Substitutions in a minibinder against ribose-5-phosphate isomerase

Target, ribose-5-phosphate isomerase: MNKVNKIFLGSDHNGFELKEKIKTWLTDWECEFEDMGAYKLNPQDDYPDFIKPVAQAVSENPKESRGIVLGFSGQGEAVVANRYRGVRAAVFYGEPQGVSEVGQKRTDKPKNMIVLSREDDDANVLAIAAGFISDNQAKEALKLWLEAPFRGEERHERRIKKIDL

Starting minibinder: SKAEKKEKAENEHILKTLREQMSSISKEENVALALKRFEARKENIKKFTDDPETLKEIEKIFKEFEEILKEKAKEQAKQ

Folding the sequences together gives this model.
């Protein structure tokens, strides 16, 4: 991707330290970003206060904006983000192992859930489970996610269009 | 004290994060959107500190970037 999407970051206390590390990785990768908080480690904070500003910003320009939101499991963060029109949040809590017999029929090629979220679903927010993954897992997943394009196939575009109707 | 050193470090981090945030906003090509975001961010970050010196520095940063954005708006209007 030659034109870097603007990236918005948000986390509660559970994702705070990983969010600060992500900022250094994004700087090293020459990515433009805006940190929407939390701005200090406060064990009593509430994740919607930081995820809503990220989701709002992505909703303002869903095609060219990305959000990275972090919490303990990432699940609540994705719930909040997906309430916003044009936002498509996917959760990352580690790359799954194994493939069912049903999945094998469709894929002679390896499946990567983080890449599929981009290629098939045009995901524009990634919700990271800081309580379940290592720094290296997060760094690797983020790099793949930021680099993977949306494939633009008619069936995916058609399905995505129905989300906001 | 240990508590005072922690609070000082937190306030310094808030100021650093604000400068990063404002710098990112100032790079936005859509000046109307940048101004809208600038105003929205001003109210949010002040809630995270009670320290009078940090609040003074926050206001200085806001004034600095308000001027930058107003100048960009003038430049864009000459189009």
């Amino acid at each position: 991707m030659n034109k870097v999407n603007k990236i918005f970051l948000g986390s509660d206390h559970n994702g705070f330290e990983l969010k600060e590390k992500i900022k250094t990785w994004l700087t090293d990768w020459e990515c433009e970003f805006e940190d929407m908080g939390a701005y200090k480690l406060n064990p009593q904070d509430d994740y919607p206060d930081f995820i809503k500003p990220v989701a709002q910003a992505v909703s303002e320009n869903p095609k060219e904006s990305r959000g990275i939101v972090l919490g303990f499991s990432g699940q609540g963060e994705a719930v909040v983000a997906n309430r916003y029109r044009g936002v498509r949040a996917a959760v990352f809590y580690g790359e799954p192992q194994g493939v069912s017999e049903v999945g094998q029929k469709r894929t002679d090629k390896p499946k990567n859930m983080i890449v599929l979220s981009r290629e098939d679903d045009d995901a524009n927010v990634l919700a990271i489970a800081a309580g379940f993954i290592s720094d290296n897992q997060a760094k690797e997943a983020l790099k793949l996610w930021l680099e993977a394009p949306f494939r633009g196939e008619e069936r995916h575009e058609r399905r995505i269009k129905k989300i906001d109707l | 004290s240990k508590a005072e050193k922690k609070e000082k470090a937190e306030n310094e981090h808030i100021l650093k994060t604000l400068r990063e945030q404002m710098s990112s906003i100032s790079k936005e090509e859509n000046v109307a959107l940048a101004l809208k975001r600038f105003e929205a961010r001003k109210e949010n970050i002040k809630k995270f500190t009670d320290d009078p010196e940090t609040l003074k520095e926050i206001e200085k940063i806001f004034k600095e970037f308000e001027e930058i954005l107003k100048e960009k708006a003038k430049e864009q209007a000459k189009q």

Every structure and binding change described here is a computational prediction, not an experimental observation.

Round 1. The binder receives Ser24→Tyr + Ile45→Val + Phe48→Leu. Ser24, in helix 1, hydrogen-bonds to target Lys6 and the Phe33 backbone. In helix 2, Ile45 and Phe48 lie against target Tyr39, and Phe48 also reaches Phe50 and the Lys40 backbone. The result is a large predicted loss, so the starting design remains the incumbent. No reliable binding mode emerges, perhaps because tyrosine crowds a small polar site while the other substitutions shrink the cover over Tyr39.

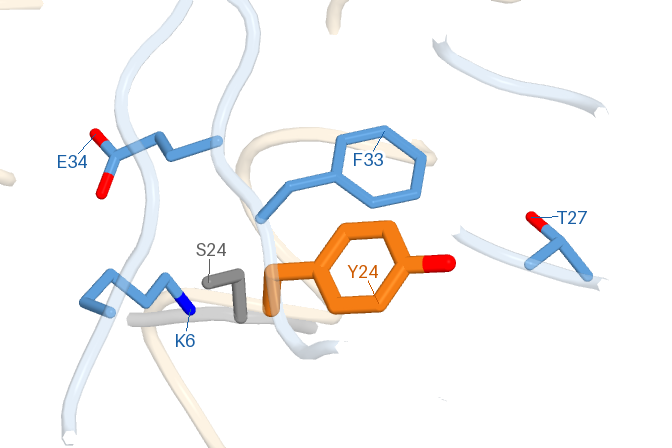
Ser24→Tyr near target Lys6, Phe33 and Glu34, with the old side chain gray, the new one orange and target residues blue. Throughout, dashed lines are the polar contacts of just the one model drawn; only those that persist from model to model count as bonds in the text.

Round 2. Gln21→Val + Asn44→Lys + Ile45→Gly replaces three binder residues touching target Tyr39, the first two through hydrogen bonds. Gln21 also contacts target Glu34 and the Asp35 backbone. Computed binding falls sharply, and the incumbent stays. The variant cannot be placed with confidence; glycine may both remove packing and loosen helix 2.

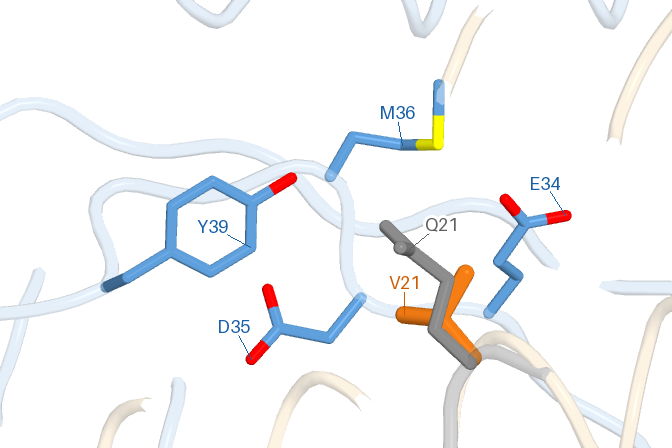
Gln21→Val, overlaid on the earlier pose, with target Glu34, Asp35 and Tyr39.

Round 3. Gln21→Ile + Ser23→Ala + Leu33→Lys again changes the glutamine beside target Tyr39. Binder Ser23 has no steady contact, and Leu33 only grazes target Glu60. Computed binding goes up, making this the incumbent. Ile21 packs against Tyr39, while Ala23 and Lys33 have no steady partners. Binder Arg37 gains a salt bridge to target Glu34, though Lys36 loses its bridge to target Glu60. Hydrophobic contact with the tyrosine ring may help, but no substitution is tested alone.

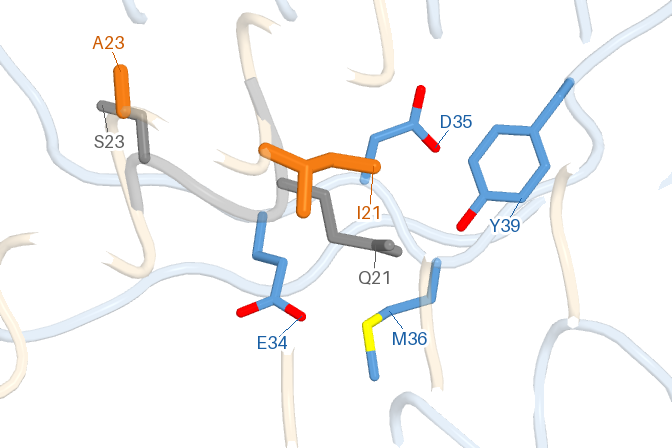
Gln21→Ile and Ser23→Ala, with target Glu34, Asp35 and Tyr39.

Round 4. Next comes Glu12→Ala + Ala32→Glu + Asn44→Glu. Of these binder residues, only Asn44 meets the target, now just brushing Met36 and Tyr39. The set is computed to be favorable and is carried forward. Glu44 hydrogen-bonds to and packs against Tyr39, and binder Arg41 adds hydrogen bonds to Tyr39 and the target Asp35 backbone, although Ile21 slips off the ring. Glutamate's longer reach may contribute, but the two substitutions away from the interface could matter too.

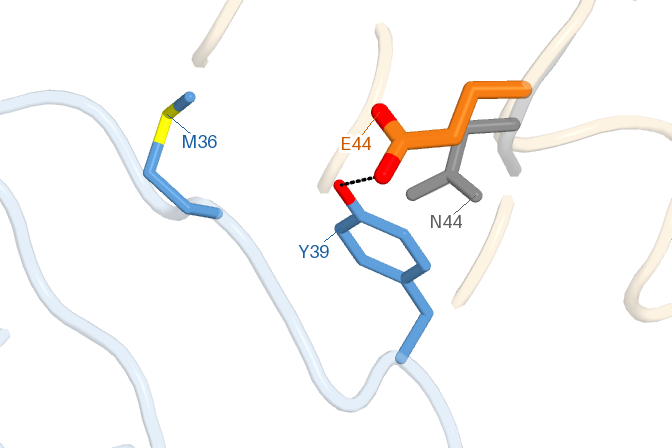
Asn44→Glu beside target Met36 and Tyr39.

Round 5. In Ser24→Trp + Lys27→Arg, the outgoing serine hydrogen-bonds to target Lys6 and Glu34, and the lysine rests on target Glu32. A large predicted loss leaves the incumbent in place. Trp24 lies against target Cys31, Glu32 and Phe33, Arg27 finds no steady partner, and the binder shifts, pulling its Thr17 off target Asp35. The bulky ring plausibly displaces helix 1.

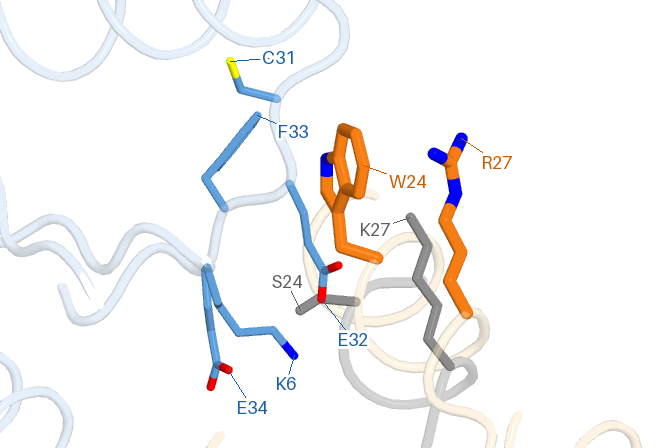
Ser24→Trp and Lys27→Arg, with target Lys6, Glu32, Phe33 and Glu34.

Round 6. Ile21→Lys + Arg41→Glu alters two binder residues facing target Glu34. Ile21 packs against it, while Arg41 forms a salt bridge with it and also contacts target Asp35, Met36 and Tyr39. The pair is computed to be strongly unfavorable and is dropped. No dependable complex is modelled. Putting a negative charge beside Glu34 and Asp35 is a likely cause.

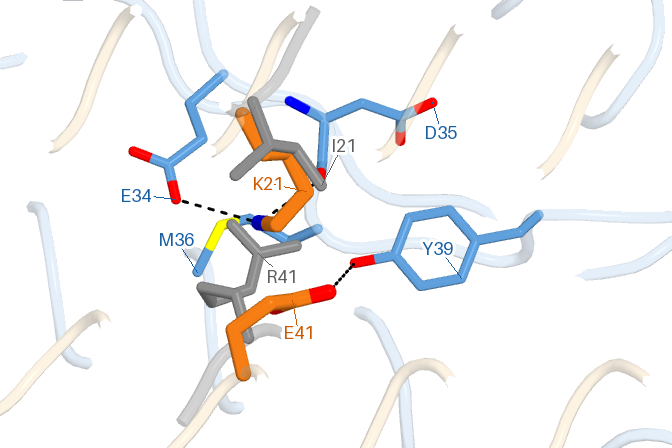
Ile21→Lys and Arg41→Glu, with target Glu34, Asp35, Met36 and Tyr39.

Round 7. Glu10→Asp + Ser24→Phe shortens a binder residue lying on target Lys40 and replaces the serine bonded to target Lys6 and Glu34. Computed binding goes down, and the incumbent holds. Asp10 keeps its contact, while Phe24 spreads over target Lys6 and Glu32 through Glu34. Its packing apparently does not repay the lost hydrogen bonds, consistent with the other aromatics tried here.

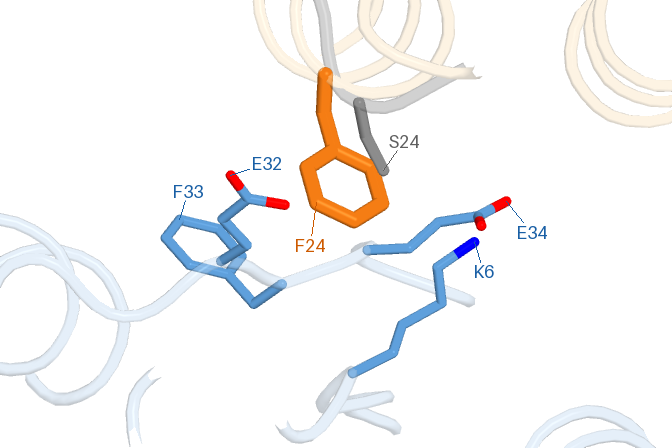
Ser24→Phe among target Lys6, Glu32, Phe33 and Glu34.

Round 8. Thr17→Ser + Glu44→Asn + Phe48→Met changes three binder residues that pack on target Tyr39. Thr17 also touches target Asp35, and Phe48 meets Phe50 and Lys40. The predicted loss is large, so none is kept. The model settles on no clear arrangement, possibly because losing a methyl group, side-chain length and a ring leaves Tyr39 poorly enclosed.

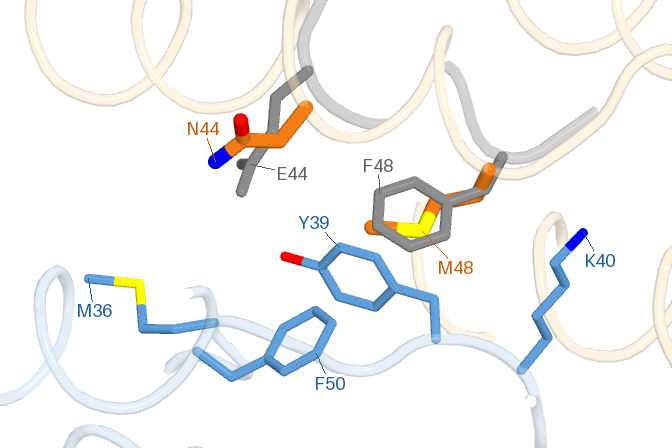
Phe48→Met and Glu44→Asn, with target Tyr39, Lys40 and Phe50.

Round 9. With Lys27→Glu + Glu44→Leu + Ile45→Pro, the binder changes its contact with target Glu32 and two contacts with Tyr39. Computed binding drops steeply, and the incumbent is unchanged. The binder's position becomes uncertain. Glu27 could repel target Glu32, Leu44 cannot hydrogen-bond through its side chain, and proline probably disrupts helix 2.

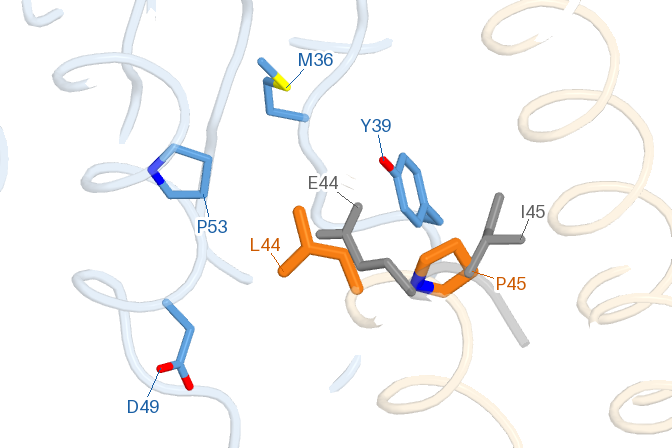
Glu44→Leu and Ile45→Pro, with target Met36, Tyr39 and Pro53.

Round 10. The substitutions are Ile14→Trp + Glu20→Asp + Arg41→Tyr. Binder Ile14 skims target Tyr39, binder Glu20 forms a salt bridge with target Lys23, and Arg41 ties together target Glu34, Asp35, Met36 and Tyr39. The combination is computed to be highly unfavorable and is discarded. It yields no trustworthy placement. As in round 6, losing the arginine's charge and hydrogen bonds is one suspect.

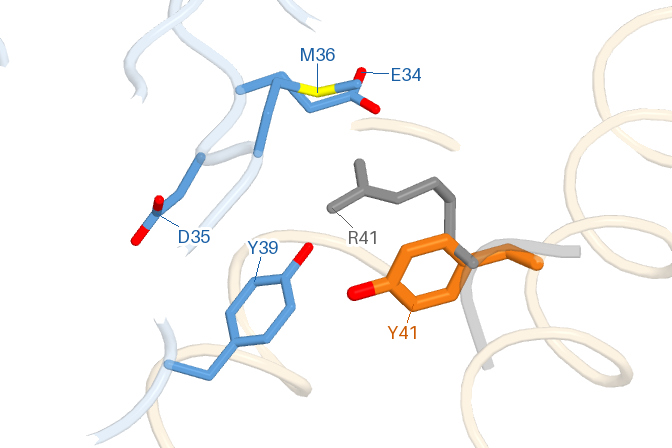
Arg41→Tyr, overlaid on the earlier pose, with target Glu34, Asp35, Met36 and Tyr39.

Round 11. Glu10→Pro + Glu20→Ala removes two acids from binder helix 1. The first rests on target Lys40; the second pairs with target Lys23 but sits near the like-charged Asp35. A large predicted loss follows, and the incumbent stands. No convincing complex forms in the model. A lost salt bridge and a proline-distorted helix may outweigh any relief from repulsion.

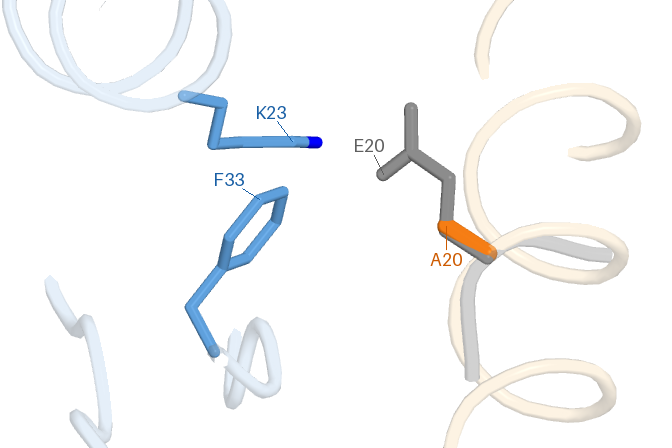
Glu20→Ala, overlaid on the earlier pose, with target Lys23 and Phe33.

Round 12. Lys27→Trp + Ile45→Val enlarges the binder residue on target Glu32 and trims one on target Tyr39. Computed binding goes down substantially, so the pair is set aside. The docking is unresolved. Tryptophan offers Glu32 no complementary charge, and valine may fall short of the ring, but their effects cannot be separated.

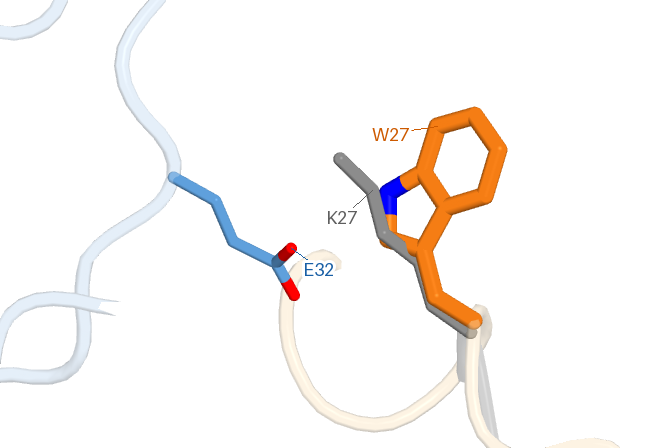
Lys27→Trp, overlaid on the earlier pose, beside target Glu32.

Round 13. His13→Lys + Phe48→Trp replaces the binder histidine that hydrogen-bonds to and packs on target Glu20, and the phenylalanine against target Tyr39 and Phe50. This brings a large predicted loss and no change of incumbent. Although the charge and aromatic character look suitable, the model finds no firm fit, suggesting that shape matters at one or both sites.

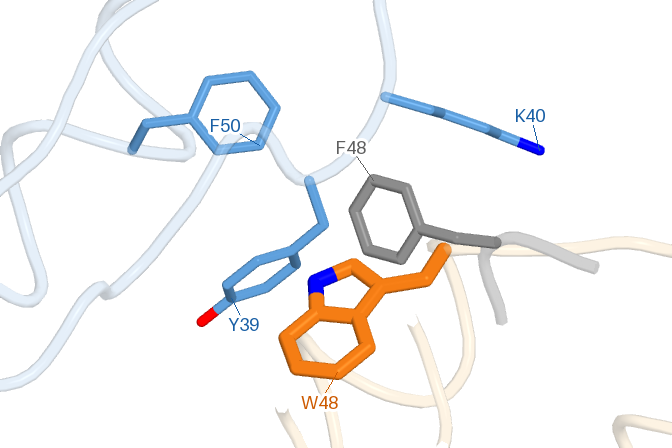
Phe48→Trp beside target Tyr39, Lys40 and Phe50.

Round 14. Thr17→Leu + Glu44→Phe puts larger hydrophobic groups at two binder positions touching target Tyr39, where Thr17 also meets target Asp35 and Glu44 supplies a hydrogen bond. The pair is computed to be very unfavorable and is not retained. No binding mode is well supported, perhaps because the space around Tyr39 cannot take the extra bulk.

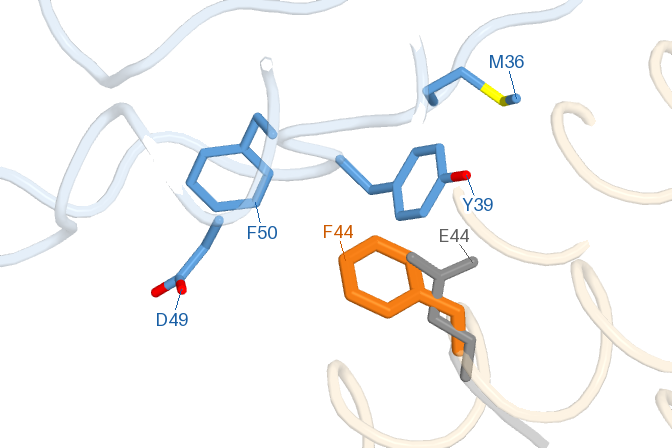
Glu44→Phe near target Met36, Tyr39 and Phe50.

Round 15. Lys33→Pro + Ile58→Met changes residues in binder helices 2 and 3, neither in steady contact with the target. The result is a predicted gain and a new incumbent. The new residues make no steady contacts either, but binder Ile21 now packs on target Asp35 and Tyr39, and binder Glu20 on target Phe33. Arg41 loses its hydrogen bond to the target Asp35 backbone. The contacts do not directly explain the gain; a small adjustment of the helices is possible.

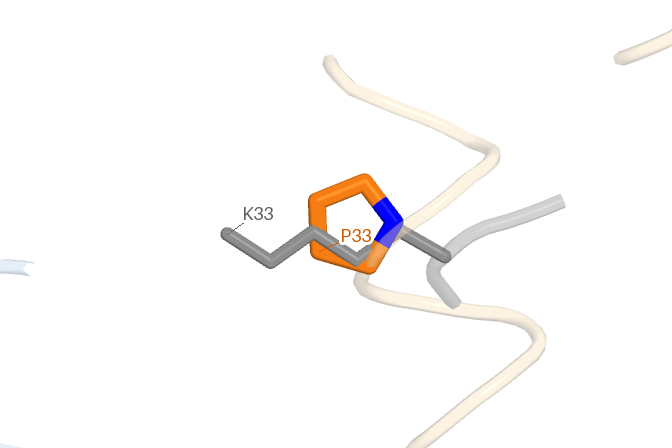
Lys33→Pro, with the old binder overlaid on the new pose and no target residue close enough to draw.

Round 16. The binder takes Glu28→Asp + Glu44→Asp + Phe48→Met. Glu28, in a loop, forms a salt bridge with target Lys6, and Glu44 now only grazes target Tyr39 and Phe50. Phe48 packs on target Ala38, Tyr39 and Phe50. Computed binding falls a long way, and the incumbent remains. Asp28 keeps the bridge, Asp44 has no steady contact, and Met48 holds Tyr39 and the Lys40 backbone but loses Ala38 and Phe50. The missing ring is a plausible cause.

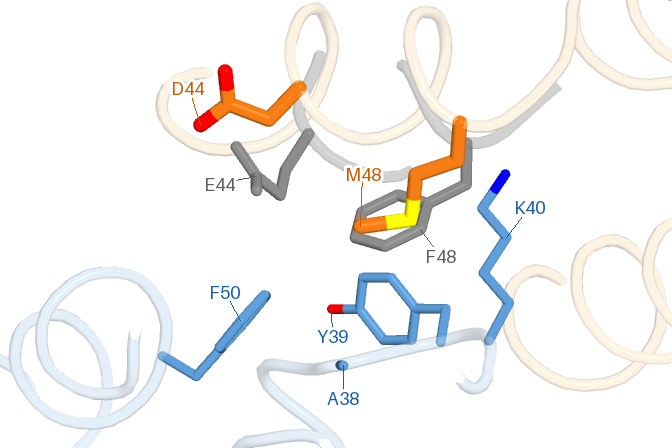
Phe48→Met and Glu44→Asp, with target Ala38, Tyr39, Lys40 and Phe50.

The best design is the round 15 incumbent, a large predicted gain over the start with a confidently modelled interface. It carries Glu12→Ala + Gln21→Ile + Ser23→Ala + Ala32→Glu + Leu33→Pro + Asn44→Glu + Ile58→Met.

Final sequence: SKAEKKEKAENAHILKTLREIMASISKEENVEPALKRFEARKEEIKKFTDDPETLKEMEKIFKEFEEILKEKAKEQAKQ

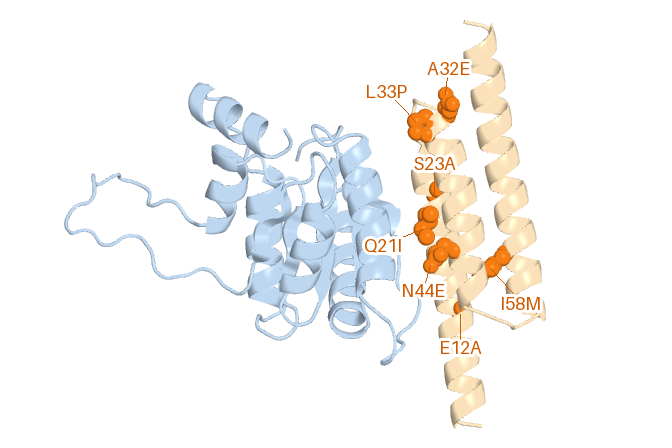
The final complex, with the target pale blue, the binder pale orange and side chains that differ from the start as orange spheres.

Since substitutions always came in groups, preferences at single positions are inferences. The predictions favor enclosing target Tyr39 with closely fitted side chains: binder Ile14, Thr17, Ile21 and Ile45, plus a phenylalanine at 48 that also reaches target Ala38 and Phe50. Glutamate is the best-supported choice at binder position 44, although its final contact is marginal.

Around this center, the predictions favor complementary polar groups. Binder Arg37 and Arg41 face target Glu34, with Arg41 also hydrogen-bonding to Tyr39. Binder His13 meets target Glu20, binder Glu20 pairs with target Lys23, binder Lys27 with target Glu32, and binder Glu28 with target Lys6. Binder position 24 suits a small hydrogen-bonding residue such as serine.

The predictions argue against aromatics at binder position 24, giving up the positive charge at 27 or 41, shrinking or enlarging the residues around target Tyr39, and placing proline at helical contact positions such as 10 and 45.